Student: The target is a HIRAN domain-containing protein from Gammaproteobacteria: MPQLFVAEPDIPPLHLSLAGFQYHRAEGIWPFLRPGLELRLRREPWNRHDPLAVAVYYRREKLGYLPRTDNAAVARWLDQGRTLRASIAGLAEGGYPRGRVQLRVQLTHGAPVLS

The starting binder is a nanobody, numbered sequentially rather than by an antibody scheme: QVQLQESGGGLVQPGGSLRLSCAASGFTFSDNWMYWVRQAPEKGLEWVSTIKEDDDDTYYADSVKGRFTVSRDNAKNTLYLQMNSLKPEDAAQYYCAKDRGLNVGIANLYRGQGTQVTVSS

The predicted pose of the binder on its target:
């Protein structure tokens, strides 16, 4: 089946605040963060504090996590092999490390991208 | 084409050791995180280990920590899993796997054909 990503028509995007941003060493990338940038979500089964942890990356840099209180649906979708897109929805005042990153996570249709 | 070929499985007694290998081709091996996952007949796919681009960033399931060691040789495009002190609950089909791009969960990793590990007294 061809690789095609189509948004789920009846499921609105989730809007989440990135958790843990100030605790990750991402000072080199803060100036490059912009609304609309695509982010990578990675499950962390090894996370001792949250078995449903979903890490958020830009390129190779971990920016933080989806909030523990709100990550269950996304973790379930990833564990089921569903296709998601994640992006920066907005940036709140301040630079690293005090800045806040708002995320948009959208359930989509399509095959995973092969690298 | 992406190819992952696992080898080194077999039958061992409890407490024994095996070393699994995975020959990779069709992608830039050194730029990819690599995974070991396993599947036993009555269980779903289970994450075993992850290694980032080099040997220094390794992670293990609690059930194998201290007994299994993941490593890679980027010059040979080969992933390894050294399994020591094997237990009956380690018996499974073992798969070498890589991420598929953006959203990475263990259910949507690219997996090879697998190699069978059997542990019996």
């Amino acid at each position: 089946m061809p690789q095609l990503f189509v948004a789920e028509p009846d499921i609105p995007p989730l809007h989440l605040s990135l958790a843990g941003f100030q605790y990750h060493r991402a000072e080199g990338i803060w100036p490059f963060l912009r609304p609309g940038l695509e982010l990578r979500l990675r499950r962390e089964p090894w996370n001792r504090h949250d078995p449903l942890a979903v890490a958020v990356y830009y390129r190779r840099e971990k920016l933080g996590y989806l909030p523990r209180t709100d990550n269950a649906a996304v973790a379930r979708w990833l564990d089921q092999g569903r296709t998601l897109r994640a992006s920066i929805a907005g940036l709140a005042e301040g630079g690293y490390p005090r800045g806040r990153v708002q995320l948009r996570v959208q359930l989509t249709h399509g095959a995973p991208v092969l690298s | 084409q992406v190819q992952l070929q696992e080898s080194g499985g077999g039958l061992v007694q409890p407490g024994g050791s095996l070393r699994l290998s995975c020959a990779a081709s069709g992608f830039t091996f050194s730029d990819n995180w690599m995974y070991w996952v396993r599947q036993a007949p009555e269980k779903g796919l289970e994450w075993v280990s992850t290694i980032k681009e080099d040997d220094d960033d390794t992670y293990y399931a609690d059930s194998v920590k201290g007994r299994f060691t993941v490593s890679r040789d980027n010059a040979k495009n080969t992933l390894y899993l050294q399994m020591n002190s094997l237990k009956p609950e380690d018996a499974a089909q073992y798969y070498c796997a890589k991420d598929r791009g953006l959203n990475v969960g263990i259910a949507n990793l690219y997996r090879g054909q697998g190699t069978q590990v059997t542990v019996s007294s």

How does it sit?

Tutor: All structures and outcomes here are computed, not measured. In CDR3, Val104 pairs its backbone with target Leu41 and Arg43, while Asp99 forms salt bridges with target Arg40 and Arg42. Binder Trp47, Thr50 and Tyr59 gather around target Trp46, and binder Asp31 and Glu53 meet target Arg60.

Student: What does the mutation D99W do?

Tutor: The modelled interaction gets much weaker. Tryptophan cannot replace aspartate's salt bridges to the two target arginines, and no reliable binding arrangement emerges. Lost charge and added bulk may both matter.

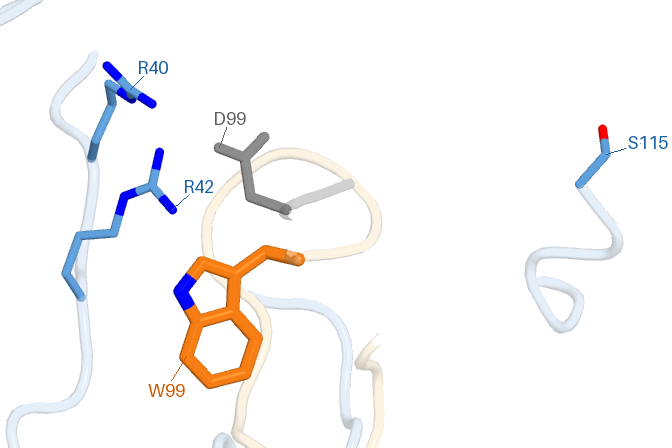
D99W near target Arg40 and Arg42, with the old side chain gray, the new one orange and target residues blue. Only one of the repeated predictions is pictured each time, with dashes for its possible hydrogen bonds; the text counts only contacts that most of the models share.

Student: And I106T, in CDR3?

Tutor: It is predicted to bind far worse. Isoleucine only grazes target Pro45, so its contacts don't explain why the smaller, polar threonine leaves the complex uncertain.

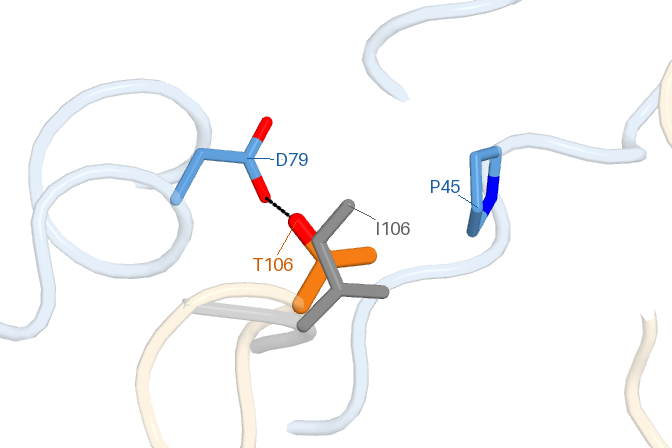
I106T with target Pro45 and Asp79.

Student: What about V104K?

Tutor: Predicted binding is much weaker, with no settled placement. Besides its backbone pairing, valine rests against target Arg42. Lysine plausibly brings an unwelcome positive charge there and favors an extended backbone less.

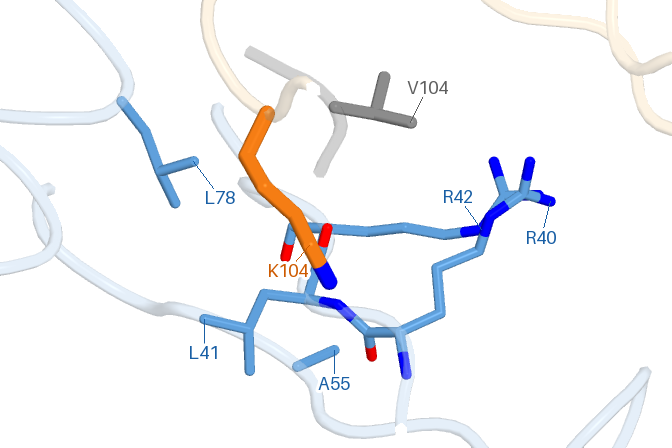
V104K overlaid on the earlier design's pose, near target Arg40, Leu41 and Arg42.

Student: Next door, N103W?

Tutor: This candidate is predicted to bind worse. Asparagine lies against target Leu84 and hydrogen-bonds to its backbone. Tryptophan cannot be placed reliably; its double ring may fit poorly.

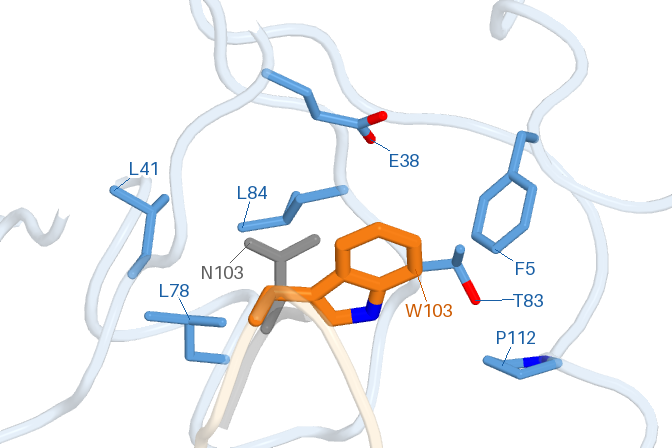
N103W among target Glu38, Leu41 and Leu84.

Student: How does Y59I fare, in CDR2?

Tutor: The modelled interaction weakens sharply. Tyrosine sits against target Trp46, and branched isoleucine probably cannot substitute for that flat ring, though its own contacts are uncertain.

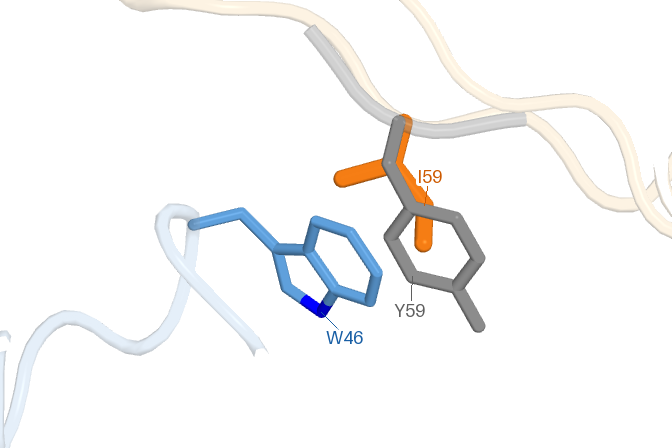
Y59I beside target Trp46.

Student: Suppose N32L/N103W/G105W come together?

Tutor: That is predicted to bind far more weakly, without a dependable pose. Asn103's side-chain bond to target Leu84 goes. Asn32, in CDR1, only brushes target Ser115, as Gly105 does target Arg43 and Leu78. Two tryptophans could crowd CDR3, but the blame can't be apportioned.

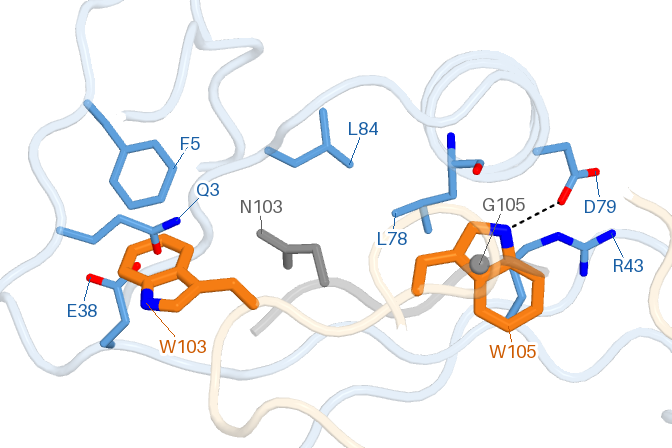
N103W/G105W near target Glu38, Arg43, Leu78 and Leu84.

Student: And Y59L?

Tutor: It is predicted to bind worse than the running best, still the starting design, though the drop is smaller than with isoleucine. Its placement is also unclear. Hydrophobicity alone seems insufficient beside target Trp46.

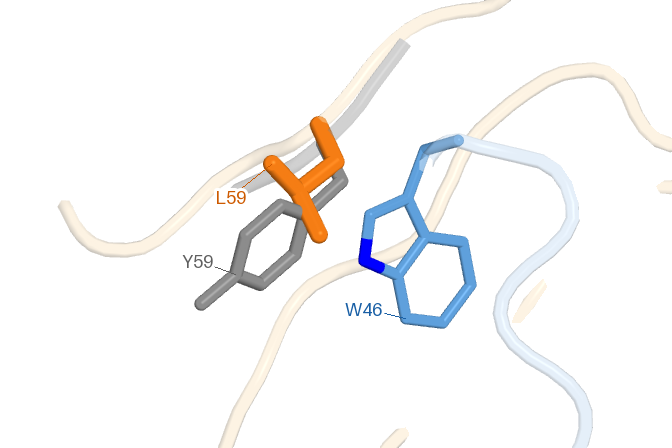
Y59L beside target Trp46.

Student: What happens with N103Y?

Tutor: The modelled interaction gets much stronger, making this the running best. Where asparagine engages just Leu84 on the target, tyrosine lies against Glu38, Leu41, Leu84, Arg85 and Ala86, and hydrogen-bonds to Glu38 and the Ala86 backbone. Given tryptophan's result, the site seems to suit a single ring with a hydroxyl tip, rather than bulk in general.

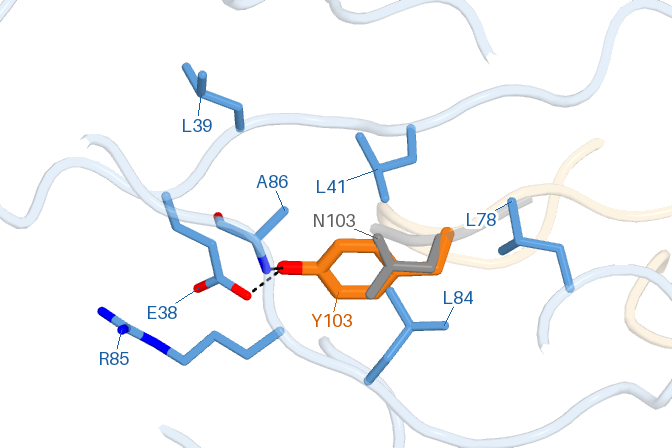
N103Y among target Glu38, Leu41, Leu84, Arg85 and Ala86.

Student: On that background, D57T?

Tutor: It is predicted to bind better and is kept. Neither residue at this CDR2 position makes a lasting target contact, so the contacts leave the gain unexplained.

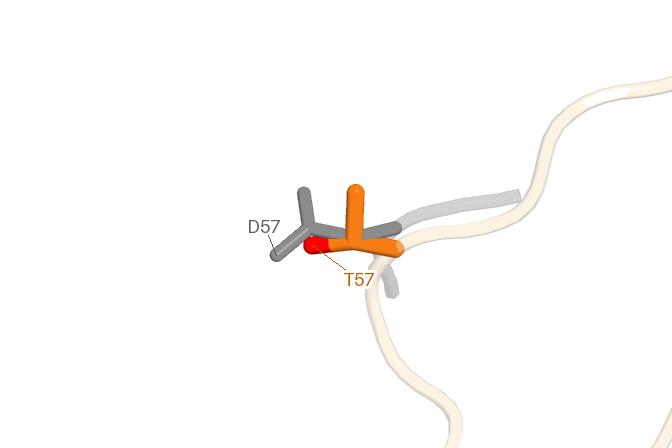
D57T, with no target residue near enough to draw.

Student: What about L102I, in CDR3?

Tutor: Predicted binding gets far worse. Leucine leans on target Glu38 and Arg40 and pairs its backbone with target Leu41, whereas isoleucine yields no trustworthy arrangement. Branching nearer the backbone may disturb this particular version of the loop.

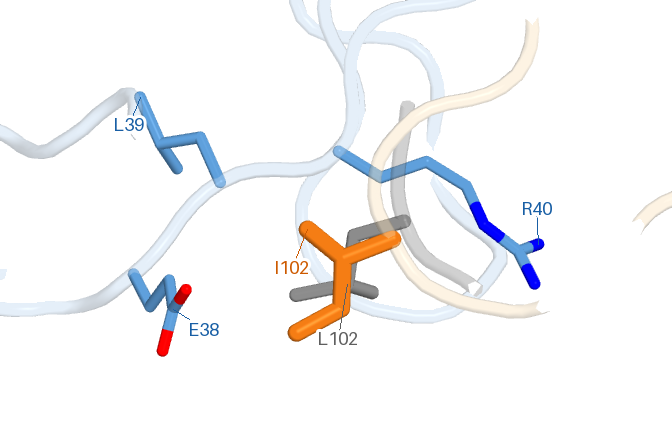
L102I with target Glu38, Leu39 and Arg40.

Student: And Y59A/V104Y/G105E?

Tutor: The modelled interaction is much weaker and its geometry unresolved. The binder loses its ring against target Trp46, gains bulk by target Arg42, and puts a charge where glycine skims target Arg43 and Leu78. Any of these could contribute.

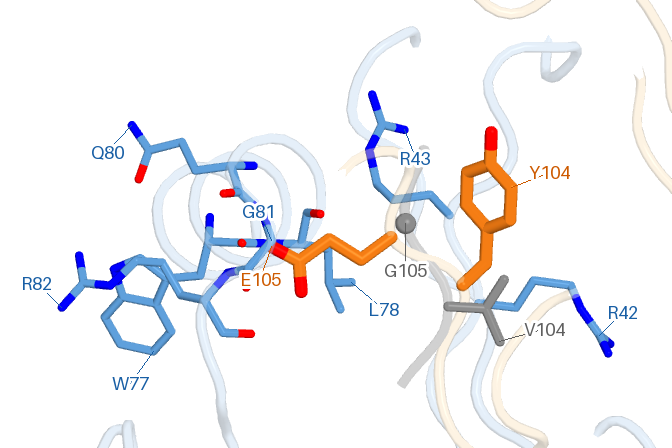
V104Y/G105E overlaid on the earlier design's pose, near target Arg42, Arg43 and Leu78.

Student: How about E53Q, in CDR2?

Tutor: It is predicted to bind far more weakly, with no clear docking position. Glutamine keeps glutamate's size but cannot form its salt bridge with target Arg60, suggesting that the charge matters.

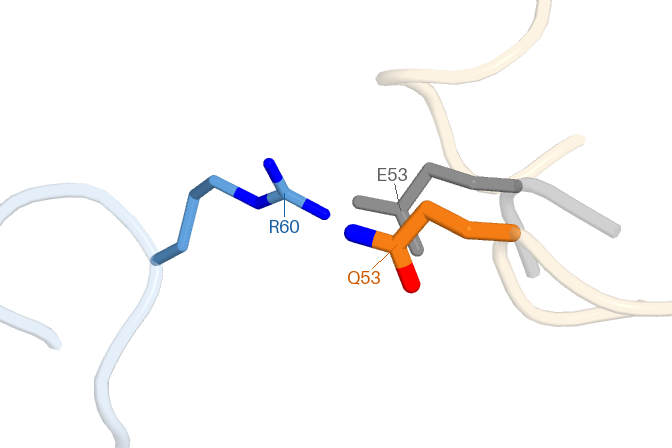
E53Q beside target Arg60.

Student: What does Y59G/Y103W/I106S give?

Tutor: A much weaker modelled interaction, and no credible pose. It removes Tyr59's ring from target Trp46, Tyr103's hydrogen bonds to target Glu38 and Ala86, and Ile106's light touch on target Pro45, Leu78 and Asp79. Their effects aren't separable.

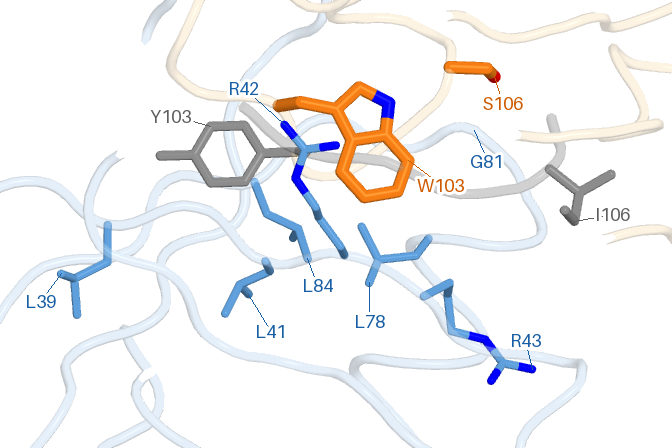
Y103W/I106S near target Leu41, Arg43, Leu78 and Leu84.

Student: And A107G, in CDR3?

Tutor: This candidate is predicted to bind more tightly and becomes the running best. Alanine rests on target Gln80; glycine instead makes a backbone-to-backbone hydrogen bond with target Asp79, against which binder Ile106 now settles. Glycine's flexibility probably lets the loop approach this helix differently.

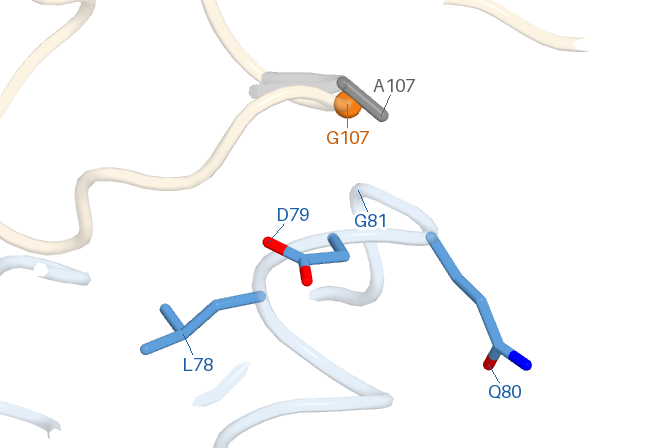
A107G with target Leu78, Asp79, Gln80 and Gly81.

Student: What about K52R/L102I/N108T?

Tutor: The modelled interaction gets stronger, and all three carry forward. Thr108 sits against target Leu78 and Gly81, which asparagine hardly reaches. Ile102 keeps leucine's contacts, and neither lysine nor arginine at CDR2 position 52 steadily touches the target. No single mutation can take credit. Since L102I alone does badly in an earlier background, its effect apparently depends on the surrounding sequence.

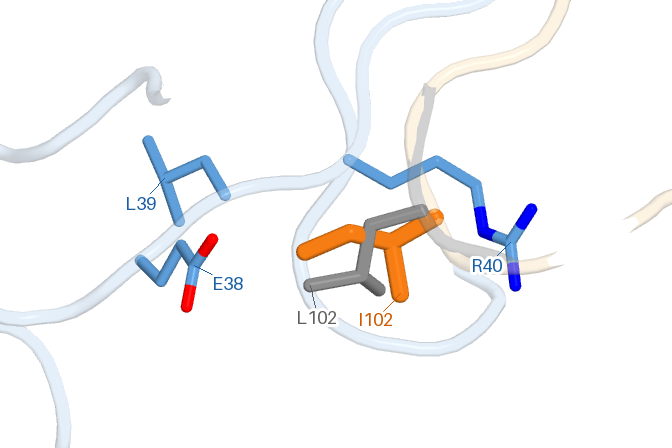
L102I beside target Glu38, Leu39 and Arg40.

Student: And G105M?

Tutor: It is predicted to bind much worse, with its placement in doubt. Glycine only skims target Arg43, Leu78 and Asp79, but the loop may need its flexibility or lack room for a side chain.

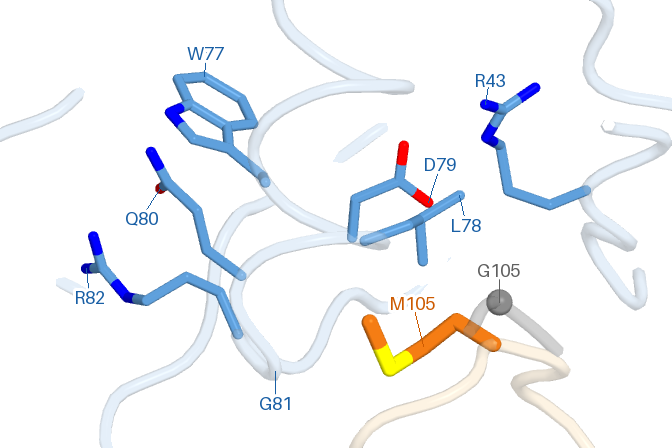
G105M near target Arg43, Leu78 and Asp79.

Student: Which design comes out best overall?

Tutor: The one carrying K52R/D57T/L102I/N103Y/A107G/N108T, which has a confidently modelled interface and is predicted to bind far better than the start: QVQLQESGGGLVQPGGSLRLSCAASGFTFSDNWMYWVRQAPEKGLEWVSTIREDDDTTYYADSVKGRFTVSRDNAKNTLYLQMNSLKPEDAAQYYCAKDRGIYVGIGTLYRGQGTQVTVSS

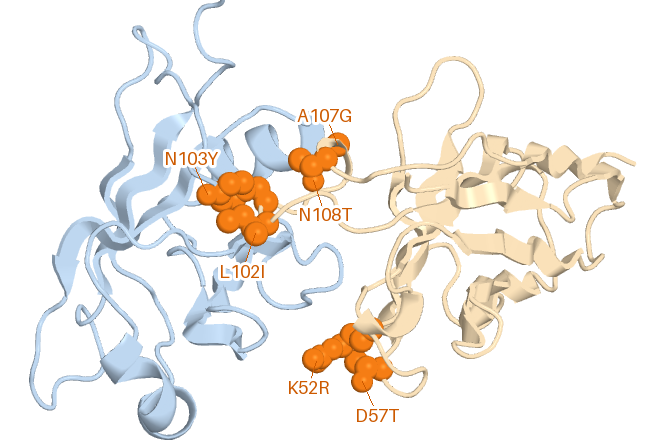
The whole final complex, with the target pale blue, the binder pale orange and side chains that differ from the start as orange spheres.

Student: So what does this target want from a binder?

Tutor: The predictions favor a CDR3 that bonds through its backbone: positions 102 and 104 along target Leu41 to Arg43, and Gly107 against target Leu78 and Asp79. For side chains, they favor valine at 104, tyrosine at 103 reaching target Glu38 and Ala86, Asp99 facing target Arg40 and Arg42, and Tyr59's ring on target Trp46. They also favor keeping binder Gly105, Ile106 and Glu53, although in the final model it is binder Asp31 that pairs with target Arg60.

They disfavor removing the binder's acids at 53 or 99, lysine at 104, tryptophan at 103, aliphatic replacements at 59 and bulk at 105. Isoleucine at 102 appears acceptable only in some sequence contexts.